A methionine stands out from a helix on the actin-binding protein cofilin, the target here, with an isoleucine and a valine beside it and polar residues farther along.

Target sequence: MSLSGVKVAPECLEAFQELKLGKSVRYVVFKMNDTKTEIVVEKKNTDKDYDTFLGELPEKDCRYAIYDFEYNLGEGVRNKICFITWAPDVAPIKSKMVYASSKDTIRRALTGVGSDIQATDFSEVSYESVLEKVTRK

Starting minibinder, 66 residues: QEEYFTRYEYRQFRRYLRRIMRRNKRLRRPLRYLYIMFRRNIRRNGRISRSTFRFFRRLAKRILRQ

Here is the predicted structure of the unmutated complex.
Amino acid sequence: MSLSGVKVAPECLEAFQELKLGKSVRYVVFKMNDTKTEIVVEKKNTDKDYDTFLGELPEKDCRYAIYDFEYNLGEGVRNKICFITWAPDVAPIKSKMVYASSKDTIRRALTGVGSDIQATDFSEVSYESVLEKVTRK
Amino acid sequence: QEEYFTRYEYRQFRRYLRRIMRRNKRLRRPLRYLYIMFRRNIRRNGRISRSTFRFFRRLAKRILRQ
């Protein structure tokens, strides 16, 4: 799968499949394990309140996430799976670099995501910011 | 749809980092680390996506602003 030293834990793919199949899972938050050798599931949640998801993102540390983003532009409810890279400016530079270097590995493992969002602060993952990116082309 | 980084863009980014490191002794350690991680990503995956390249570019710019 990956030729790098960072591996994607099987639980990540399992959680992604649950979300992709449209059941109850709304979002999954991923993090590096303590040794930075494997990407693991930190949190899986069914809560539809977008602010609950924003509350999962640590102020001073990096995460990846997938969110089954639900929106309605007047033609009915639509969903788009978003891949989110959370790398706040104040996070340790070494952590940000590990997440940058591992991004393609996890992205390739999670086939079928519709939008790729990279955020350094909450304004870049606000509902409005994600909506703009999801509805753009 | 994922687009990949061109050889030209790679050379431009490498040249940019080397120029900064030559002129800025304080920034050499963090930028050298960034460059090593960037190259390691390409070695590992054979190529680098544009979204991951943008991630590395934002990191480089953040280092410059410190």

That methionine is the target's Met97. All structures and binding effects described here come from computation, not measurement.

## Variant 1: Arg44 to Gln

Introduced into the starting design, Arg44 to Gln produces a predicted gain in binding. The start has no reliable placement on cofilin, but Gln44, in the binder's second helix, now hydrogen-bonds to the target's Thr105 and Val6 backbone. A neutral amide, able to both donate and accept hydrogen bonds, may suit these partners better than arginine. Gln44 is kept.

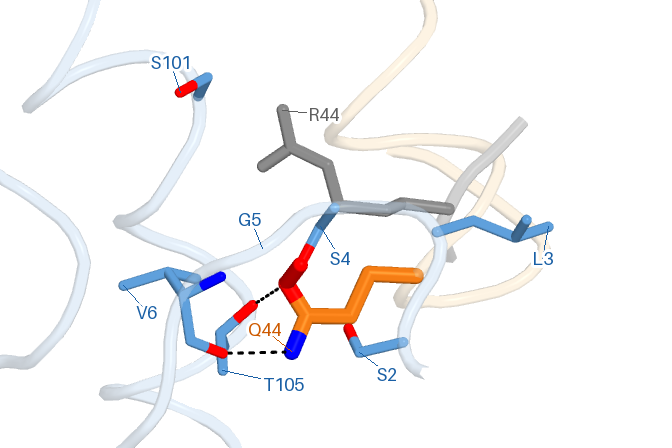
Arg44 to Gln near target Gly5, Val6 and Thr105, with the old side chain gray, the new one orange and target residues blue. Only one of the repeated predictions is pictured each time, with dashes for its possible hydrogen bonds; the description keeps to bonds found in a majority of the models.

## Variant 2: Pro30 to Asn, Phe55 to Met

If Pro30 to Asn and Phe55 to Met are introduced, binding is expected to improve. Asn30 rests against target Met97, which proline only grazed. In the third helix, Met55 retains phenylalanine's contacts with target Thr85, Ala100 and Gln118 and trades Ala87 for Lys103. Removing proline may steady the second helix, or flexible methionine may fit better. Both replacements carry forward, with their contributions unresolved.

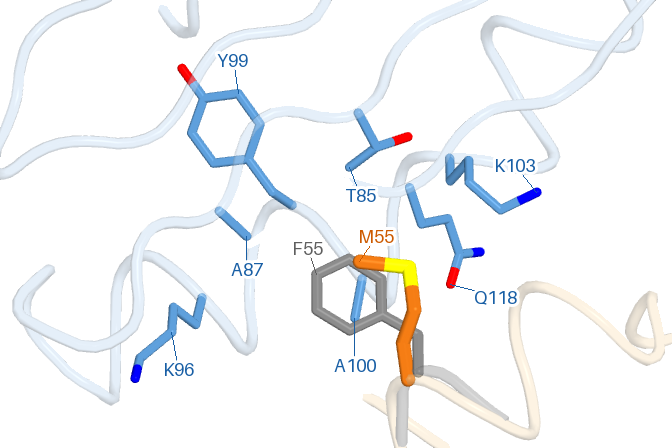
Phe55 to Met among target Thr85, Ala100, Lys103 and Gln118.

## Variant 3: Asn30 to Ile, Asn45 to Asp

With Asn30 to Ile and Asn45 to Asp, affinity is estimated to be lower than that of the best design so far. Ile30 adds contact with target Ile93. Asp45 forms a salt bridge with target Arg108 but gives up asparagine's hydrogen bond to Thr105 and contact with Asp104, whose negative charge may repel it. Neither replacement is kept.

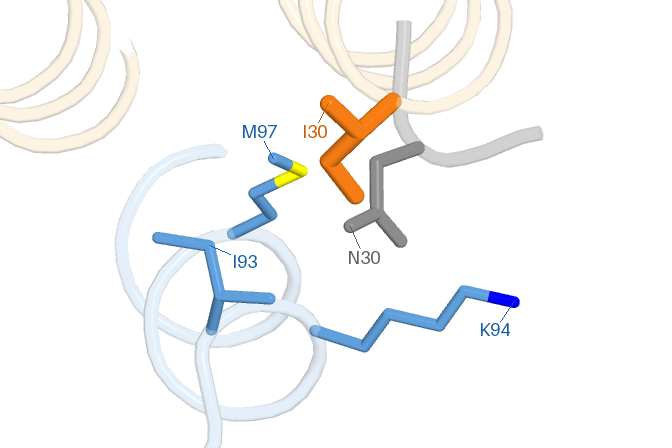
Asn30 to Ile beside target Ile93, Lys94 and Met97.

## Variant 4: Tyr33 to Phe

The Tyr33 to Phe variant, modelled with cofilin, is seemingly a stronger binder. This second-helix ring still lies against target Lys94, Met97 and Val98, and now reaches Met1. Such a largely nonpolar patch probably prefers a ring without the hydroxyl. Phe33 stays.

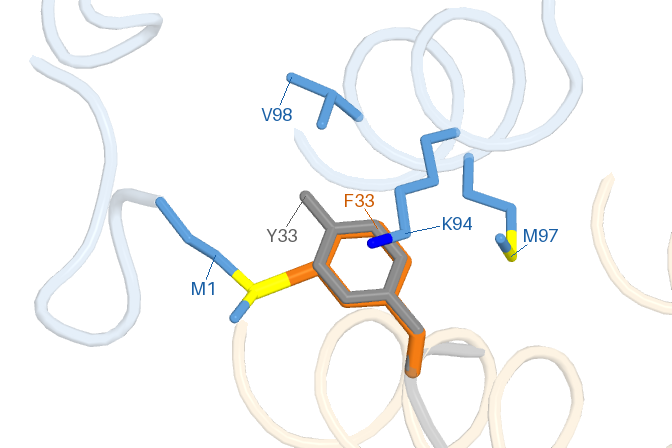
Tyr33 to Phe with target Met1, Lys94, Met97 and Val98.

## Variant 5: Phe33 to Trp, Thr52 to Tyr

Introduced together, Phe33 to Trp and Thr52 to Tyr produce a large predicted loss in binding, and the complex becomes uncertain. Tryptophan may overfill the patch around target Met97, while tyrosine may disrupt the hydrogen bonds from Thr52, in the third helix, to target Lys103 and Asp104. Both are dropped.

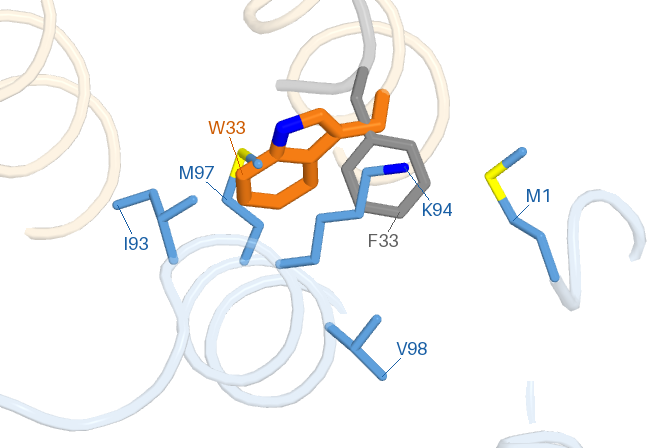
Phe33 to Trp, overlaid on the earlier design's pose, near target Met1, Met97 and Val98.

## Variant 6: Gln44 to Tyr, Leu59 to Gln, Arg62 to Lys

If Gln44 to Tyr, Leu59 to Gln and Arg62 to Lys are introduced, binding is predicted to weaken sharply. No dependable arrangement emerges. Previously, Gln44 bonded to target Val6 and Thr105, Leu59 covered target Lys96 and Met97, and Arg62 bonded to the target's Asp89 backbone. Disturbing any of these could be responsible, and the variant is discarded.

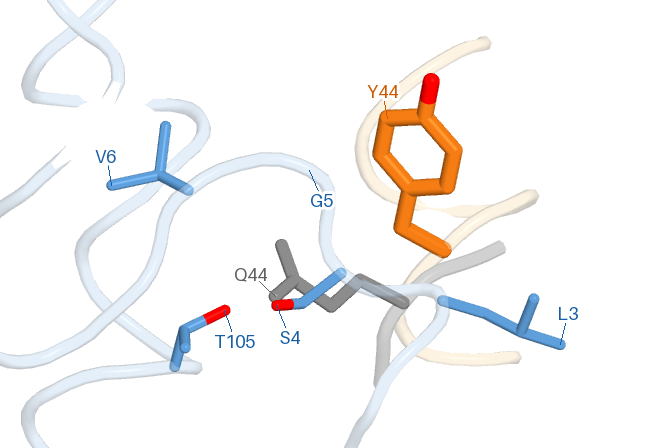
Gln44 to Tyr near target Gly5, Val6 and Thr105.

## Variant 7: Met37 to Gln

The Met37 to Gln variant's estimated affinity is below that of the best design so far. From the second helix, glutamine still meets target Met97, Val98 and Ser101 but loses Met1, and binder Arg40 loses touch with target Gly5. Burying an amide among nonpolar groups probably costs more than its hydrogen bond to Ser101 repays. Met37 remains.

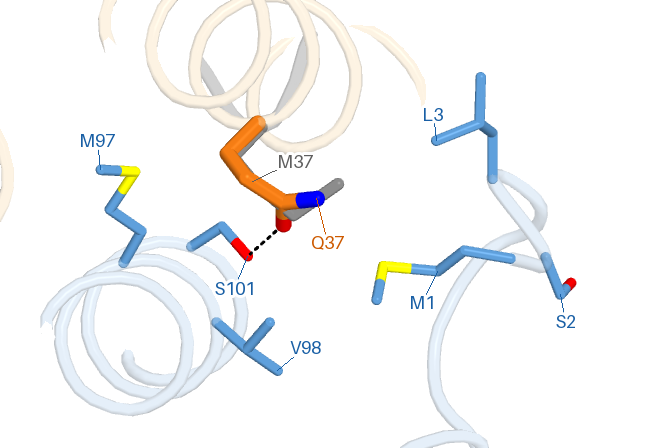
Met37 to Gln among target Met1, Met97, Val98 and Ser101.

## Variant 8: Asn45 to Leu

Modelled in complex, the Asn45 to Leu variant appears to be a much weaker binder. Leucine still touches target Asp104 and Arg108 from the second helix, but asparagine's hydrogen bonds to Thr105 and Arg108 give way to a backbone bond to Arg108. Similar size is apparently no substitute for the amide, so Asn45 stays.

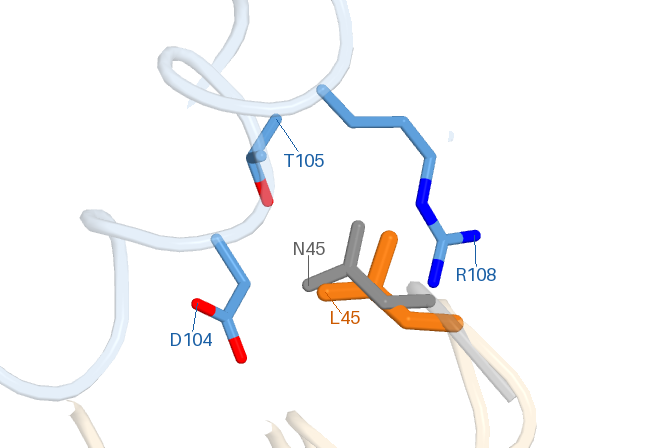
Asn45 to Leu beside target Asp104, Thr105 and Arg108.

## Variant 9: Phe33 to Ser, Leu34 to Arg, Arg40 to Phe

Introduced into the best design so far, Phe33 to Ser, Leu34 to Arg and Arg40 to Phe produce a steep loss in computed binding. The binder's placement becomes unclear. The variant removes nonpolar cover from target Met97, along with the arginine that hydrogen-bonded to target Ser101, Ser102 and the Ser2 backbone. Either loss could matter, and nothing is kept.

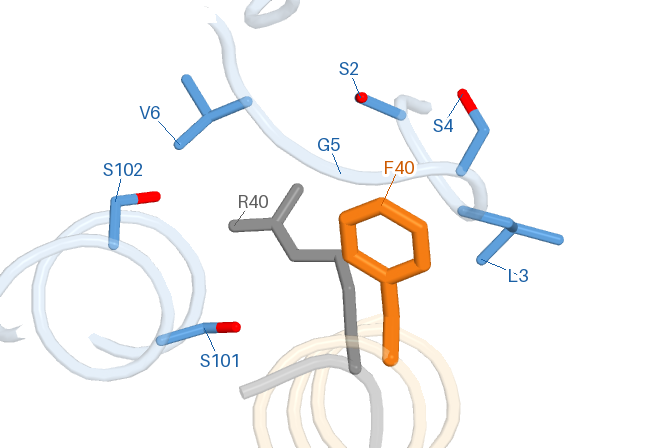
Arg40 to Phe, superimposed on the earlier design's pose, near target Ser2, Ser101 and Ser102.

## Variant 10: Gln44 to His, Asn45 to Leu, Arg58 to Lys

If Gln44 to His, Asn45 to Leu and Arg58 to Lys are introduced, binding is expected to weaken greatly. His44 only brushes target Ser4, losing glutamine's hydrogen bonds, and Lys58 loses arginine's faint contact with target Thr120. Leu45 again misses target Thr105 and, judging from variant 8, could account for much of the decline. All three are dropped.

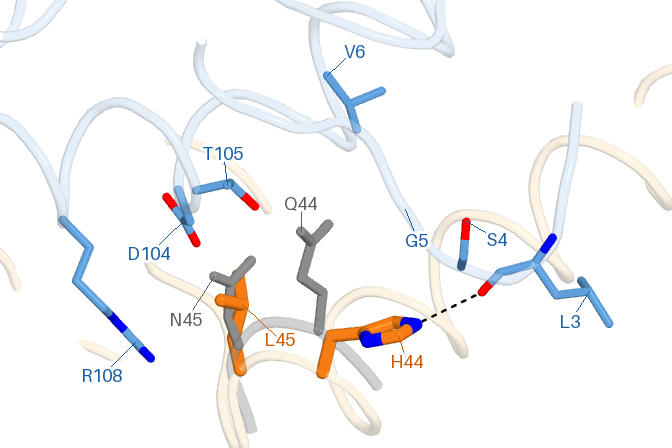
Asn45 to Leu and Gln44 to His with target Ser4, Val6, Thr105 and Arg108.

## Variant 11: Ile48 to Val, Thr52 to Ser, Ile63 to Val

With Ile48 to Val, Thr52 to Ser and Ile63 to Val, estimated affinity falls far below that of the best design so far. Loop residue 48 still skims target Asp104, and residue 63 still meets target Ile93. Ser52 keeps a hydrogen bond to target Asp104 but loses threonine's packing there and its bond to Lys103. Threonine's methyl may help orient its hydroxyl, though this is not tested alone. The variant is set aside.

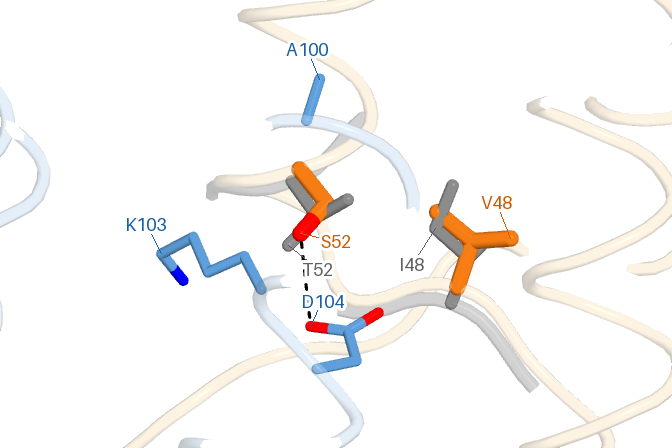
Thr52 to Ser and Ile48 to Val near target Ala100, Lys103 and Asp104.

## Variant 12: Arg29 to Glu, Ile63 to Val

The variant with Arg29 to Glu and Ile63 to Val seems, as modelled, to bind more strongly. Arg29, in the second helix, had no lasting target contact, whereas Glu29 forms a salt bridge with target Lys94. Val63 touches target Ile93 as isoleucine did, making the charge pairing the likelier cause. Both carry forward.

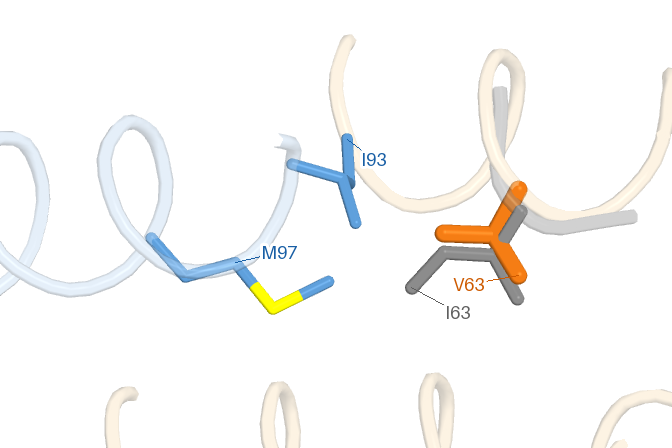
Ile63 to Val beside target Ile93 and Met97.

## Variant 13: Phe33 to Val, Met37 to Gln, Arg43 to Tyr

Together, Phe33 to Val, Met37 to Gln and Arg43 to Tyr produce a large predicted loss in binding, with no trustworthy complex. Arg43 scarcely reached target Leu3, but Phe33 and Met37 both covered target Met1, Met97 and Val98. Shrinking one and making the other polar plausibly undermines that packing. None is retained.

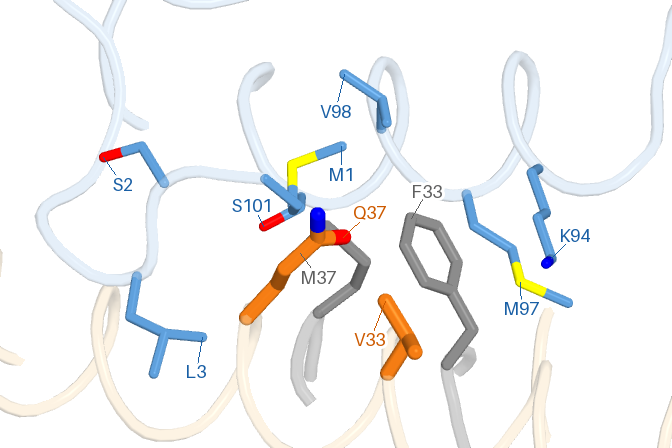
Met37 to Gln and Phe33 to Val, overlaid on the earlier design's pose, near target Met1, Met97 and Val98.

## Variant 14: Gln12 to Arg, Asn41 to Ala, Arg62 to Gln

If Gln12 to Arg, Asn41 to Ala and Arg62 to Gln are introduced, binding is predicted to improve. Position 12, in the first helix, has no stable target contact either way. Ala41 settles against target Ser101, which asparagine hardly touched. Gln62 gives up a salt bridge to target Asp89 but keeps the bond to its backbone, and hydrogen-bonds to target Lys96, whose charge probably repelled arginine. All three are kept, with no single one credited.

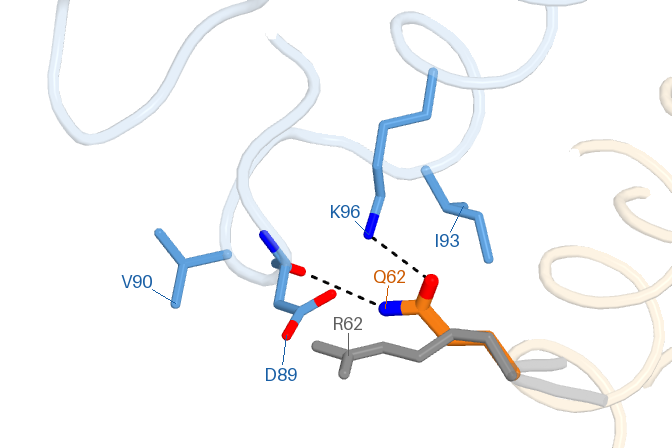
Arg62 to Gln among target Asp89, Ile93 and Lys96.

## Variant 15: Leu34 to Ser

The Leu34 to Ser variant's affinity is estimated to be much lower than that of the best design so far. Serine still touches target Met97 from the second helix but, being small and polar, probably shields it poorly. Elsewhere, binder Asn45 loses its backbone bond to target Arg108, and binder Thr52 its packing against target Asp104. Leu34 remains.

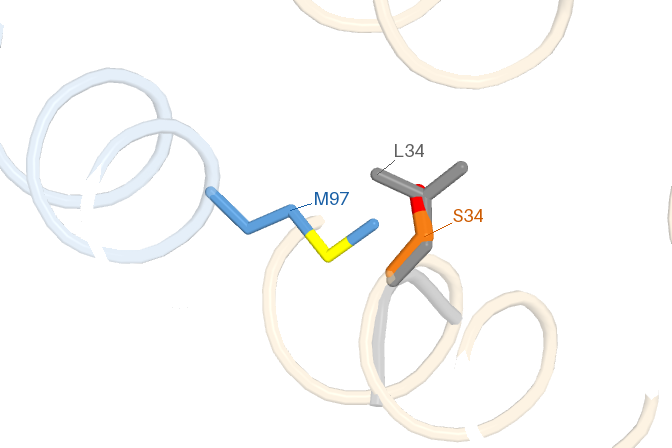
Leu34 to Ser beside target Met97.

## Variant 16: Met37 to Phe

The Met37 to Phe variant, modelled with cofilin, is seemingly a weaker binder. The ring keeps methionine's contacts and adds target Met1, but binder Phe33 loses target Val98. A rigid ring may crowd its neighbour where a flexible chain fits, so Met37 stays.

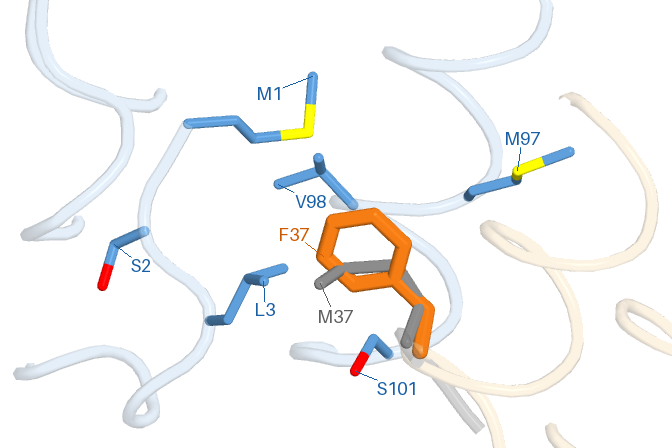
Met37 to Phe among target Met1, Met97, Val98 and Ser101.

## What cofilin wants from a binder

The best design overall is variant 14, predicted to bind far better than the start. It carries Arg12, Glu29, Asn30, Phe33, Ala41, Gln44, Met55, Gln62 and Val63 as replacements.

Final sequence: QEEYFTRYEYRRFRRYLRRIMRRNKRLRENLRFLYIMFRRAIRQNGRISRSTFRMFRRLAKQVLRQ

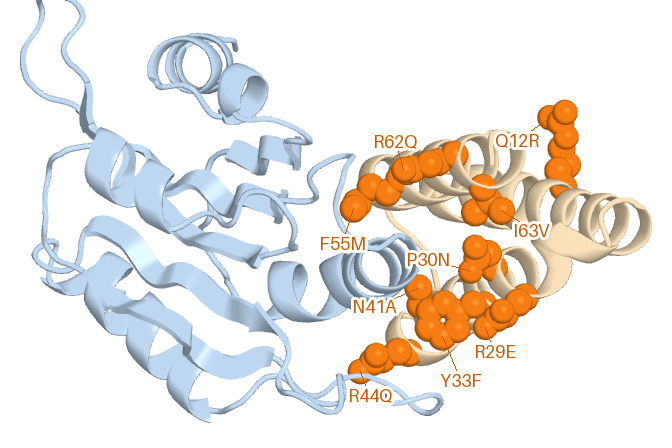
The final complex, with cofilin pale blue, the binder pale orange and side chains that differ from the start as orange spheres.

The predictions favor nonpolar cover around target Met97 and Val98 from the binder's second helix: phenylalanine at 33, leucine at 34 and flexible methionine at 37. On the third helix, Met55, Phe56, Leu59 and Val63 extend the packing, although none is tested alone.

Beside this patch, they favor hydrogen bonds, most clearly from neutral amides at 44 and 45 to target Val6, Thr105 and Arg108. Combined replacements also suggest arginine at 40 for the target's serines, threonine at 52 for its Lys103 and Asp104, an acid at 29 opposite its Lys94, and a neutral polar residue at 62 beside its Lys96.

They argue against polar residues at 34 and 37, a phenyl ring at 37 and leucine at 45. Less certainly, they discourage a much larger or smaller side chain at 33 and positive charges facing the target's lysines.